# Substitutions in an antibody Fv directed at TusA

The target is the sulfurtransferase TusA from Pseudomonadota.

Target sequence (residues named without a prefix): MHVDQEVDTRGLNCPLPILKAKKALAAMQSGQLLKVVATDTGSIRDFQAFAKQTGNELVEQQTVGDEFIHILRRR

Starting Fv (heavy chain H:, light chain L:, each numbered sequentially): VH: QITLKESGPTLVKPTQTLTLTCSFSGFPFVNPIVVLGWIRQPPGKALEWLALIYYNDKKSHTTSLKTRLTISKDTSKNQVVLTMTNMDPVDTATYYCARGDFPVQSDSLPFEIWGQGTTVTVSS VL: ELVLTQPPSVSAAPGQKVTISCSGSSSILEGKYISWYQQLPGTAPKLLIYDNNQRPSGIPDRFSGSKSGTSATLGITGLQTGDEADYYCGTWDNSVREFVFGGGTELTVL

A model of the two together, with the target as the first chain:
Amino acid sequence: MHVDQEVDTRGLNCPLPILKAKKALAAMQSGQLLKVVATDTGSIRDFQAFAKQTGNELVEQQTVGDEFIHILRRR
Amino acid sequence: QITLKESGPTLVKPTQTLTLTCSFSGFPFVNPIVVLGWIRQPPGKALEWLALIYYNDKKSHTTSLKTRLTISKDTSKNQVVLTMTNMDPVDTATYYCARGDFPVQSDSLPFEIWGQGTTVTVSS
Amino acid sequence: ELVLTQPPSVSAAPGQKVTISCSGSSSILEGKYISWYQQLPGTAPKLLIYDNNQRPSGIPDRFSGSKSGTSATLGITGLQTGDEADYYCGTWDNSVREFVFGGGTELTVL
Repeated sequence: MHVDQEVDTRGLNCPLPILKAKKALAAMQSGQLLKVVATDTGSIRDFQAFAKQTGNELVEQQTVGDEFIHILRRR
Repeated sequence: QITLKESGPTLVKPTQTLTLTCSFSGFPFVNPIVVLGWIRQPPGKALEWLALIYYNDKKSHTTSLKTRLTISKDTSKNQVVLTMTNMDPVDTATYYCARGDFPVQSDSLPFEIWGQGTTVTVSS
Repeated sequence: ELVLTQPPSVSAAPGQKVTISCSGSSSILEGKYISWYQQLPGTAPKLLIYDNNQRPSGIPDRFSGSKSGTSATLGITGLQTGDEADYYCGTWDNSVREFVFGGGTELTVL
């Protein structure tokens, strides 16, 4: 899957993964894809809540080892 | 309009447990960058941050009082509750509930929305 | 231990400018963002400045903030008697998940 931007938030705890994703999405065009890489287990629920609150689409979430991948589409 | 209101006893005796409730309105507590917290101020003294809670029940407490503090929420009632055990006269203070929102560019956590505070006296 | 140090008091005449400093123990303030709070007598604190120099809506531009190295400064120009209050700096330390207020500064307008 092609993504338009990627943000690395490994080693960061709540709320930093969300804040970095929000900053990246603000600079993106509608329909573009953002990949966020995180290690905070709370990020799974946080990105679900974030997408619901902001209208950005949470396209996919994956767990790969101890890493969590969140794919969001800019509204 | 977002509002916060503290409630609880105004007088407790030494060794008793204090339970304070913050009733909030005007927002659902579901945003991962929003916290609700408790700050106290003894008469004539500085503000002291006590604890905060996230929508998902993640919590933080000031280290010096960690063993005495419990913070919890009841989202069905739009309430956040602070419990402080083993009260002492030095814990006499005004207790504030406050909402903080993490800004986009920082993790500074400014507390922009405050309740009016509730004064608690700890006396025999 | 994170400690924010402020002068205990400052004073100035109406119309003058005053500054209030906030400094951290060691290098704790480098890379952190400071907020400032005004507390009028008998009231809850009010956010004046966040992120070192940003004003929330409704805060007049005679309140300003800056940060350099391990020190932050609140500036108040065109001082009014209604500015007589206690002023606090504060910051969140995400590494230990604690918020800290400075000791506060009492501003007297003479």

All structures and binding outcomes here are computational predictions, and none comes from an experiment.

## Trial 1: H:V30→I / H:P32→L / H:P103→T

In CDR-H1, H:V30 rests against Q53, and H:P32 against I18, D46, A49 and F50. H:P103, in CDR-H3, grazes L19.

The variant underperforms the starting design in silico and yields no reliable pose. Leucine may fit poorly where the compact proline meets the target's helices, but its effect is not isolated.

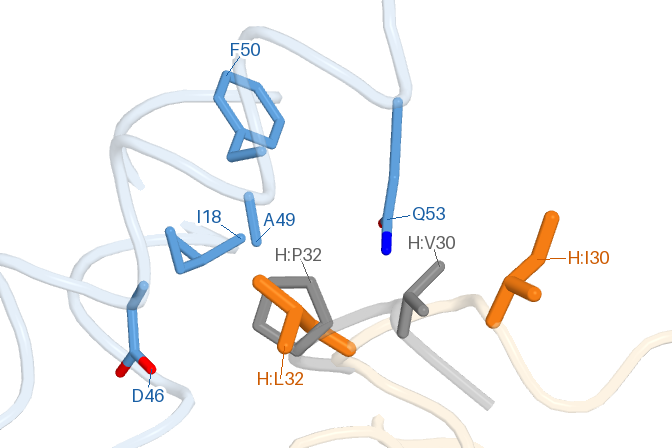
H:P32→L and H:V30→I beside I18, D46, A49, F50 and Q53, with old side chains gray, new ones orange and target residues blue. Here and below, any dashes link polar atoms that lie close in one sampled model; the discussion ignores those that don't recur across predictions.

## Trial 2: H:D107→E / L:R97→E

H:D107, in CDR-H3, lies against L16, while L:R97, in CDR-L3, only brushes N13.

Predicted affinity rises sharply, and the variant becomes the incumbent. H:E107 keeps the L16 contact, L:E97 just reaches C14, and H:K58 gains a hydrogen bond to the C14 backbone. These modest changes hardly explain the gain. A longer acid and a more negative binder may suit the nearby lysine-rich target helix.

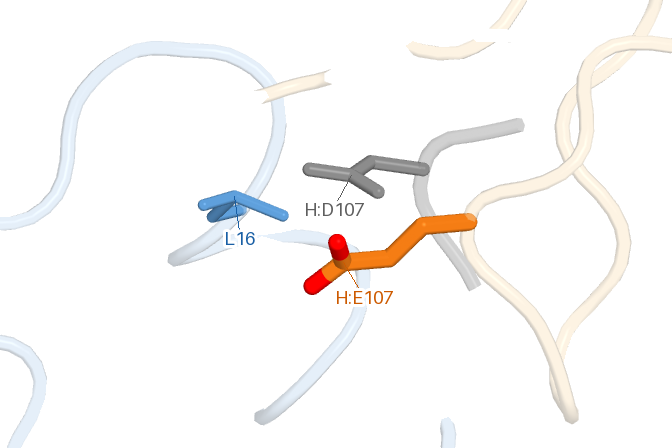
H:D107→E beside target L16.

## Trial 3: H:Y55→F / H:K58→S

In CDR-H2, H:Y55 lies across R45, D46 and A49, hydrogen bonding to the D46 side chain and the backbone of R45 and D46. H:K58 contacts C14 and hydrogen bonds to its backbone.

The pair is predicted to be tolerated, without displacing the incumbent. H:F55 retains packing with R45 and A49, H:S58 scarcely reaches C14, and both lose their hydrogen bonds. New contacts from H:N56 to G42 and D46 may compensate.

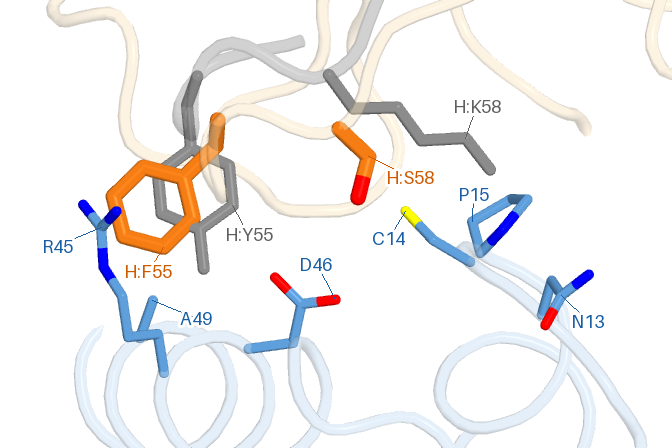
H:Y55→F and H:K58→S with target N13, C14, P15, R45, D46 and A49.

## Trial 4: H:V30→T / H:Y55→W

Threonine adds a hydroxyl where H:V30 meets Q53, and tryptophan enlarges the ring lying over R45, D46 and A49.

This variant is expected to be a much weaker binder, and it cannot be placed confidently on the target. The indole may be too bulky for this helical surface, although the trial does not separate the substitutions.

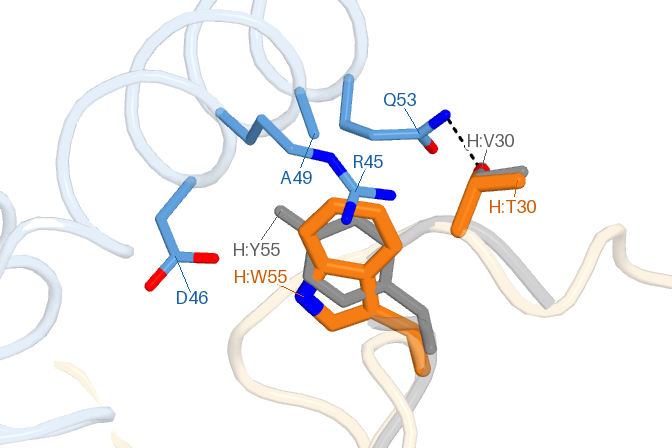
H:Y55→W and H:V30→T with target R45, D46, A49 and Q53.

## Trial 5: H:S60→V / H:P103→Q

H:S60, in CDR-H2, has no persistent target contact, and H:P103 is at the edge of L19.

The variant greatly outperforms the incumbent in silico and replaces it. Neither new residue engages the target more closely, but H:E107 gains contact with L19, while H:P32 loses D46. The benefit may be indirect, perhaps through loop shape, since replacing proline frees the backbone and valine favors extended conformations.

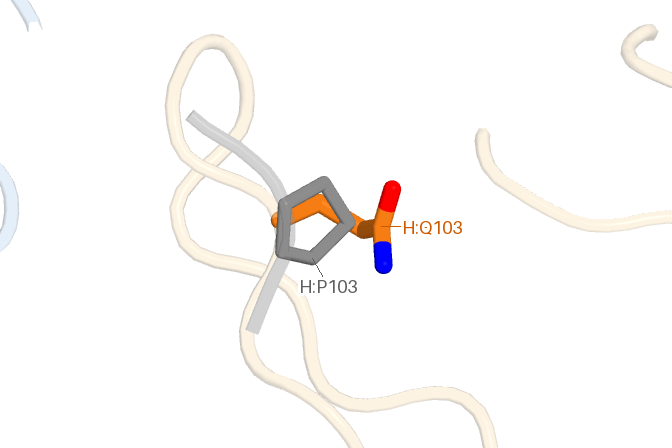
H:P103→Q, with no target residue near enough to be drawn.

## Trial 6: H:Y54→S / H:K58→Y

Both CDR-H2 residues meet the target loop bearing C14. H:Y54 covers C14 and P15, and H:K58 hydrogen bonds to the C14 backbone.

The pair is predicted to be severely damaging, and no dependable pose emerges. Serine probably cannot replace the ring's broad packing surface, and a tyrosine at H:58 appears not to make up for it.

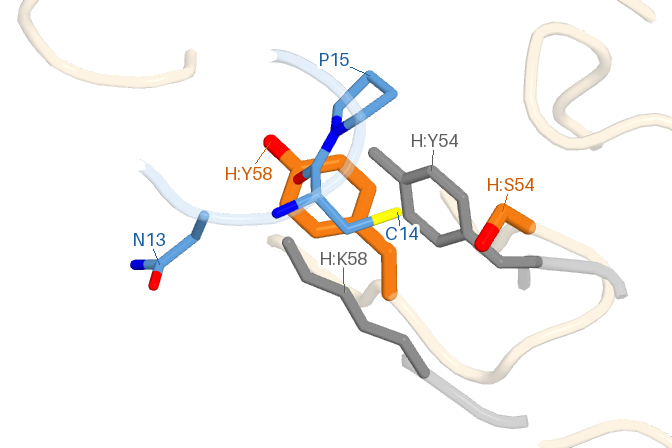
H:K58→Y and H:Y54→S with target N13, C14 and P15.

## Trial 7: H:V30→T / H:Y55→F / H:K58→S

The substitutions of trial 3 return, at the tyrosine bonded to R45 and D46 and the lysine bonded to C14. Threonine also replaces the valine beside Q53.

Predicted affinity rises, and all three are carried forward. H:T30 hydrogen bonds to Q53 through both side chain and backbone, H:F55 rests on R45 and A49, and H:S58 skims C14. H:Y54 and H:N56 gain hydrogen bonds to the backbone of C14 and G42, respectively. The smaller side chains may let these neighbors settle closer. Because the incumbent has changed since trial 3, threonine cannot take sole credit.

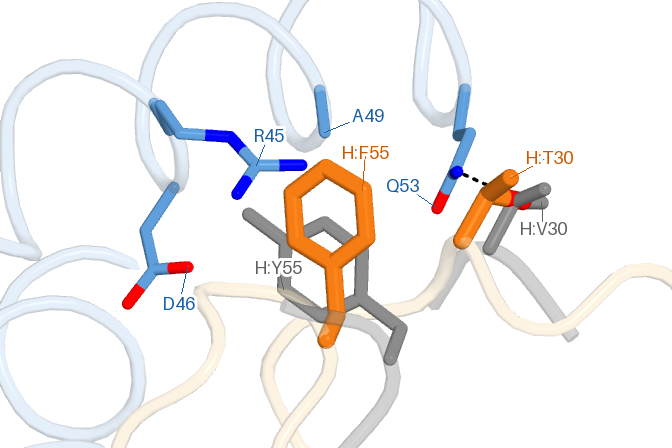
H:Y55→F and H:V30→T with target R45, D46, A49 and Q53.

## Trial 8: H:I33→L / H:N56→S / H:V60→S

H:I33, in CDR-H1, sits against I18 and L19. H:N56 hydrogen bonds to D46 and the G42 backbone, while H:V60 makes no lasting target contact.

Together the substitutions are predicted to destabilize the complex greatly. H:L33 keeps the same partners, but H:S56 makes only glancing contacts, and H:Y54 loses its bond to C14. Serine is probably too short to stand in for the amide, though reversing H:V60 may also matter.

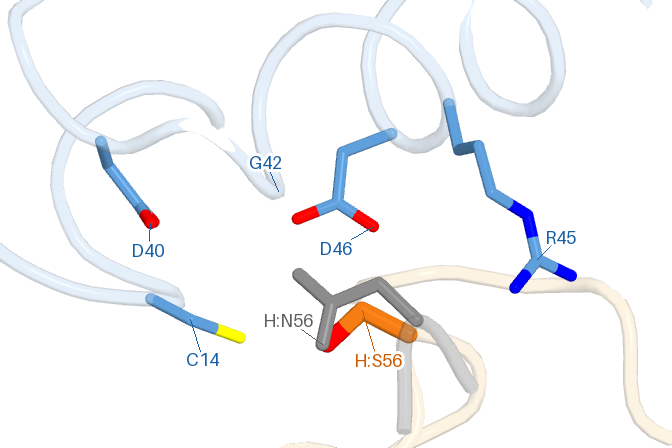
H:N56→S with target C14, D40, G42, R45 and D46.

## Trial 9: H:V35→A / H:F55→Y

H:V35, in CDR-H1, has no consistent target partner. H:F55, against R45 and A49, regains its hydroxyl.

Predicted affinity falls steeply. Tyrosine recovers its hydrogen bonds to R45 and D46, yet H:Y54 and H:N56 lose theirs to the target backbone, and H:I33 leaves I18. Restored bonds at one position may cost better ones nearby, or alanine may weaken the support beneath the loops.

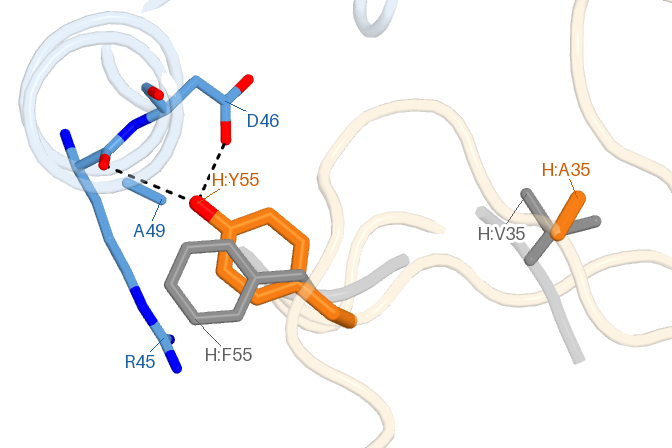
H:F55→Y and H:V35→A with target R45, D46 and A49.

## Trial 10: H:P32→Y / H:D57→Y / H:F102→W

H:P32 contacts D46 and A49, H:D57 in CDR-H2 grazes R45, and H:F102 in CDR-H3 covers P15 and L19.

In silico, the variant underperforms by a wide margin. H:Y32 reaches I18 and F50 and hydrogen bonds to K22 and Q53, H:W102 keeps P15 and L19, and H:Y57 finds no stable partner. However, H:I33 loses I18 and L19, and H:F55 loses R45. The added bulk seems to win contacts by displacing established ones.

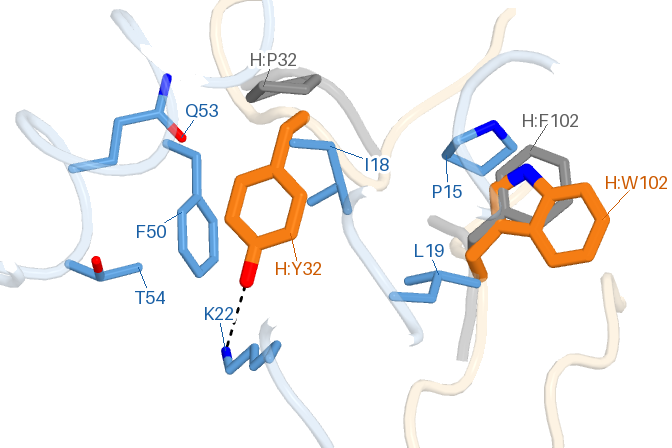
H:P32→Y and H:F102→W with target P15, I18, L19, K22, F50, Q53 and T54.

## Trial 11: H:Y54→K / H:F102→L

These rings share P15. H:Y54 also packs and hydrogen bonds at C14, and H:F102 extends to L19.

A far weaker binder is expected. H:K54 keeps the C14 bond but loses P15, while H:L102 trades L19 for L16. The pose shifts, taking H:P32 away from D46 and A49. This suggests that aromatic packing around P15 helps position the Fv in a way the hydrogen bond alone cannot.

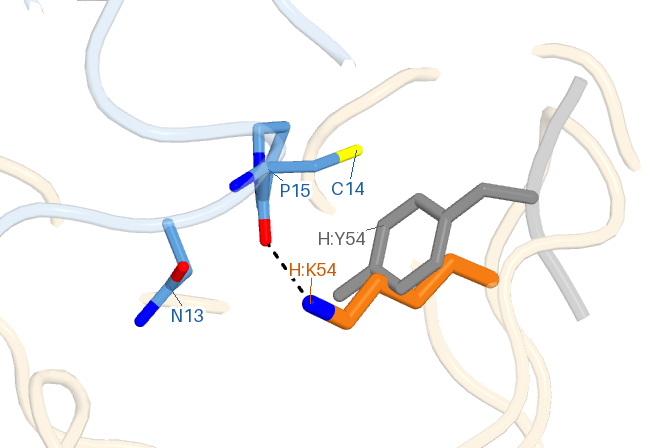
H:Y54→K with target N13, C14 and P15.

## Trial 12: H:T30→S / H:Y54→M / H:F55→Y

H:T30 hydrogen bonds to Q53, H:Y54 engages C14 and P15, and H:F55 lies on R45 and A49.

The combination is predicted to be highly damaging. H:S30 bonds to Q53 only through its backbone, H:M54 preserves packing without the C14 hydrogen bond, and H:Y55 turns to D46. As in trial 9, the H:I33 contact with I18 and the H:N56 bond to G42 disappear, casting suspicion on the shared tyrosine without isolating it.

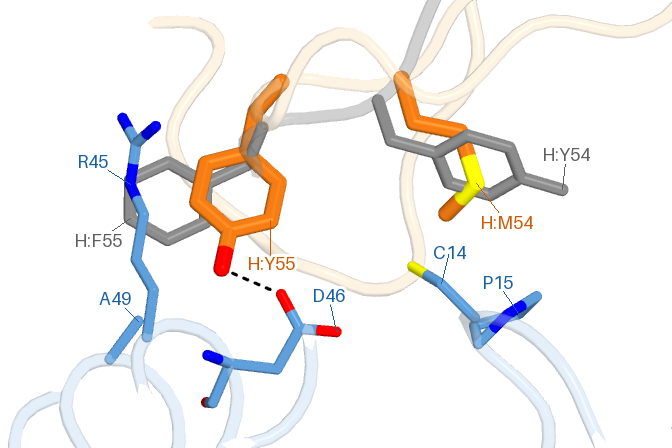
H:F55→Y and H:Y54→M with target C14, P15, R45, D46 and A49.

## Trial 13: H:T30→V / H:Q105→E

H:T30 bonds to Q53 through side chain and backbone. In CDR-H3, the backbone of H:Q105 hydrogen bonds to K23.

Predicted affinity is essentially unchanged, and the incumbent stays. Both backbone bonds survive, which may explain the tolerance. The threonine hydroxyl appears dispensable, unless the new glutamate offsets its loss.

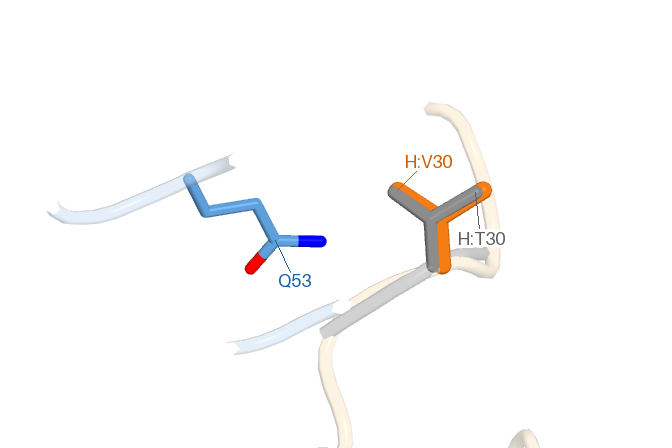
H:T30→V beside target Q53.

## Trial 14: H:Y54→E / H:N56→I

H:Y54 covers C14 and P15 and bonds to the C14 backbone, while H:N56 bonds to G42 and D46.

The pair is predicted to destabilize the complex severely, leaving its geometry uncertain. Glutamate would put a charge against a largely nonpolar patch, and the isoleucine side chain cannot hydrogen bond. Either could account for the loss.

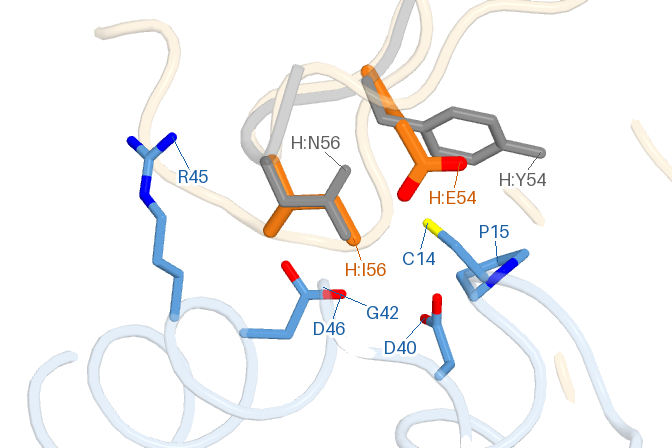
H:N56→I and H:Y54→E, superimposed on the incumbent's pose, with target C14, P15, D40, G42, R45 and D46.

## Trial 15: H:D57→T / H:E107→D

H:D57 only brushes R45. H:E107 by now lies along L16, L19 and K23 and forms salt bridges with K20 and K23.

Predicted affinity drops sharply, and no trustworthy pose is found. Aspartate keeps the charge but may be too short to reach the lysines, a reading consistent with trial 2. Removing the acid near R45 could contribute as well.

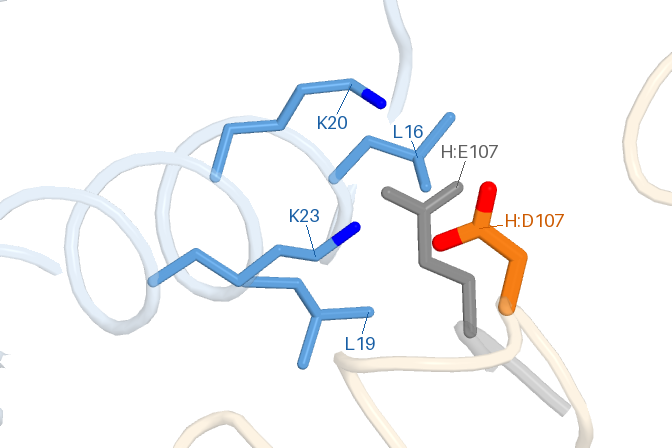
H:E107→D, superimposed on the incumbent's pose, with target L16, L19, K20 and K23.

## Trial 16: H:I33→E / H:N56→W / H:F102→V

H:I33 and H:F102 together cover P15, I18 and L19, and H:N56 bonds to G42 and D46.

The variant heavily underperforms the incumbent in silico and adopts a different pose. H:W56 spreads across P15, I18, D46, A49, F50 and Q53, but H:E33 makes only fleeting contact and H:V102 retains just P15. The broad tryptophan contact apparently cannot repay the lost hydrophobic fit and hydrogen bonds.

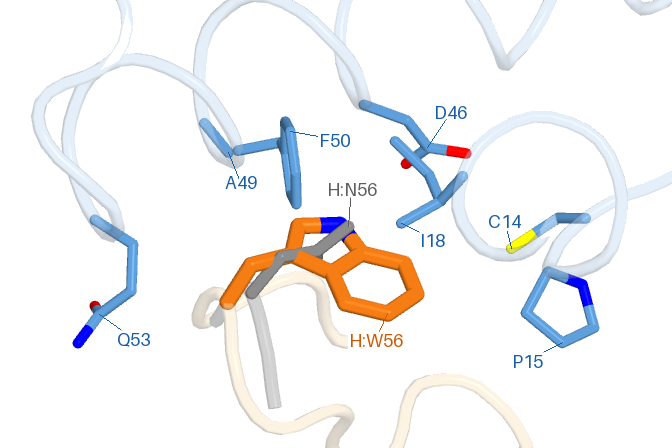
H:N56→W, with the incumbent superimposed on the new pose, beside target C14, P15, I18, D46, A49, F50 and Q53.

## The final design

The best design is that of trial 7, expected to be a much stronger binder than the start and modelled with a confident interface. It carries H:V30→T / H:Y55→F / H:K58→S / H:S60→V / H:P103→Q / H:D107→E / L:R97→E.

Final Fv: VH: QITLKESGPTLVKPTQTLTLTCSFSGFPFTNPIVVLGWIRQPPGKALEWLALIYFNDSKVHTTSLKTRLTISKDTSKNQVVLTMTNMDPVDTATYYCARGDFQVQSESLPFEIWGQGTTVTVSS VL: ELVLTQPPSVSAAPGQKVTISCSGSSSILEGKYISWYQQLPGTAPKLLIYDNNQRPSGIPDRFSGSKSGTSATLGITGLQTGDEADYYCGTWDNSVEEFVFGGGTELTVL

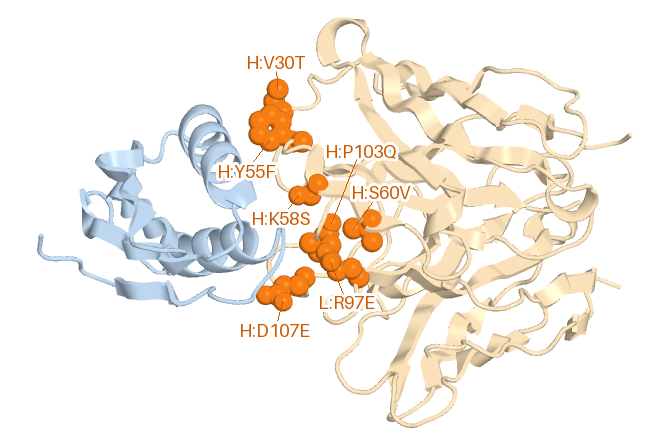
The final complex, with the target pale blue, the binder pale orange and side chains that differ from the start as orange spheres.

## What TusA wants from a binder

The predictions favor hydrophobic cover for P15, I18 and L19, supplied by H:I33 and H:F102, with a compact H:P32 alongside. They also favor a long acid at H:107, able to lie along L16 and L19 while reaching K20 and K23.

In CDR-H2, the preferred set is tyrosine at H:54 for packing and hydrogen bonding at the C14 loop, phenylalanine at H:55 against R45 and A49, and asparagine at H:56 for G42 and D46, accompanied by a small H:S58. Beside Q53, H:30 accepts threonine or valine. L:E97, which hydrogen bonds to N13 in the final model, is worth keeping, as are H:V60 and H:Q103 despite their minimal contact.

The predictions disfavor variants that add bulk at H:32 or H:56, put tryptophan at H:55, place charge at H:33 or H:54, replace the rings at H:54 or H:102, or shorten H:E107. Since every trial combines substitutions, these preferences are inferences. Their common thread is that a new contact is of little predicted value when it disturbs the fit of its neighbors.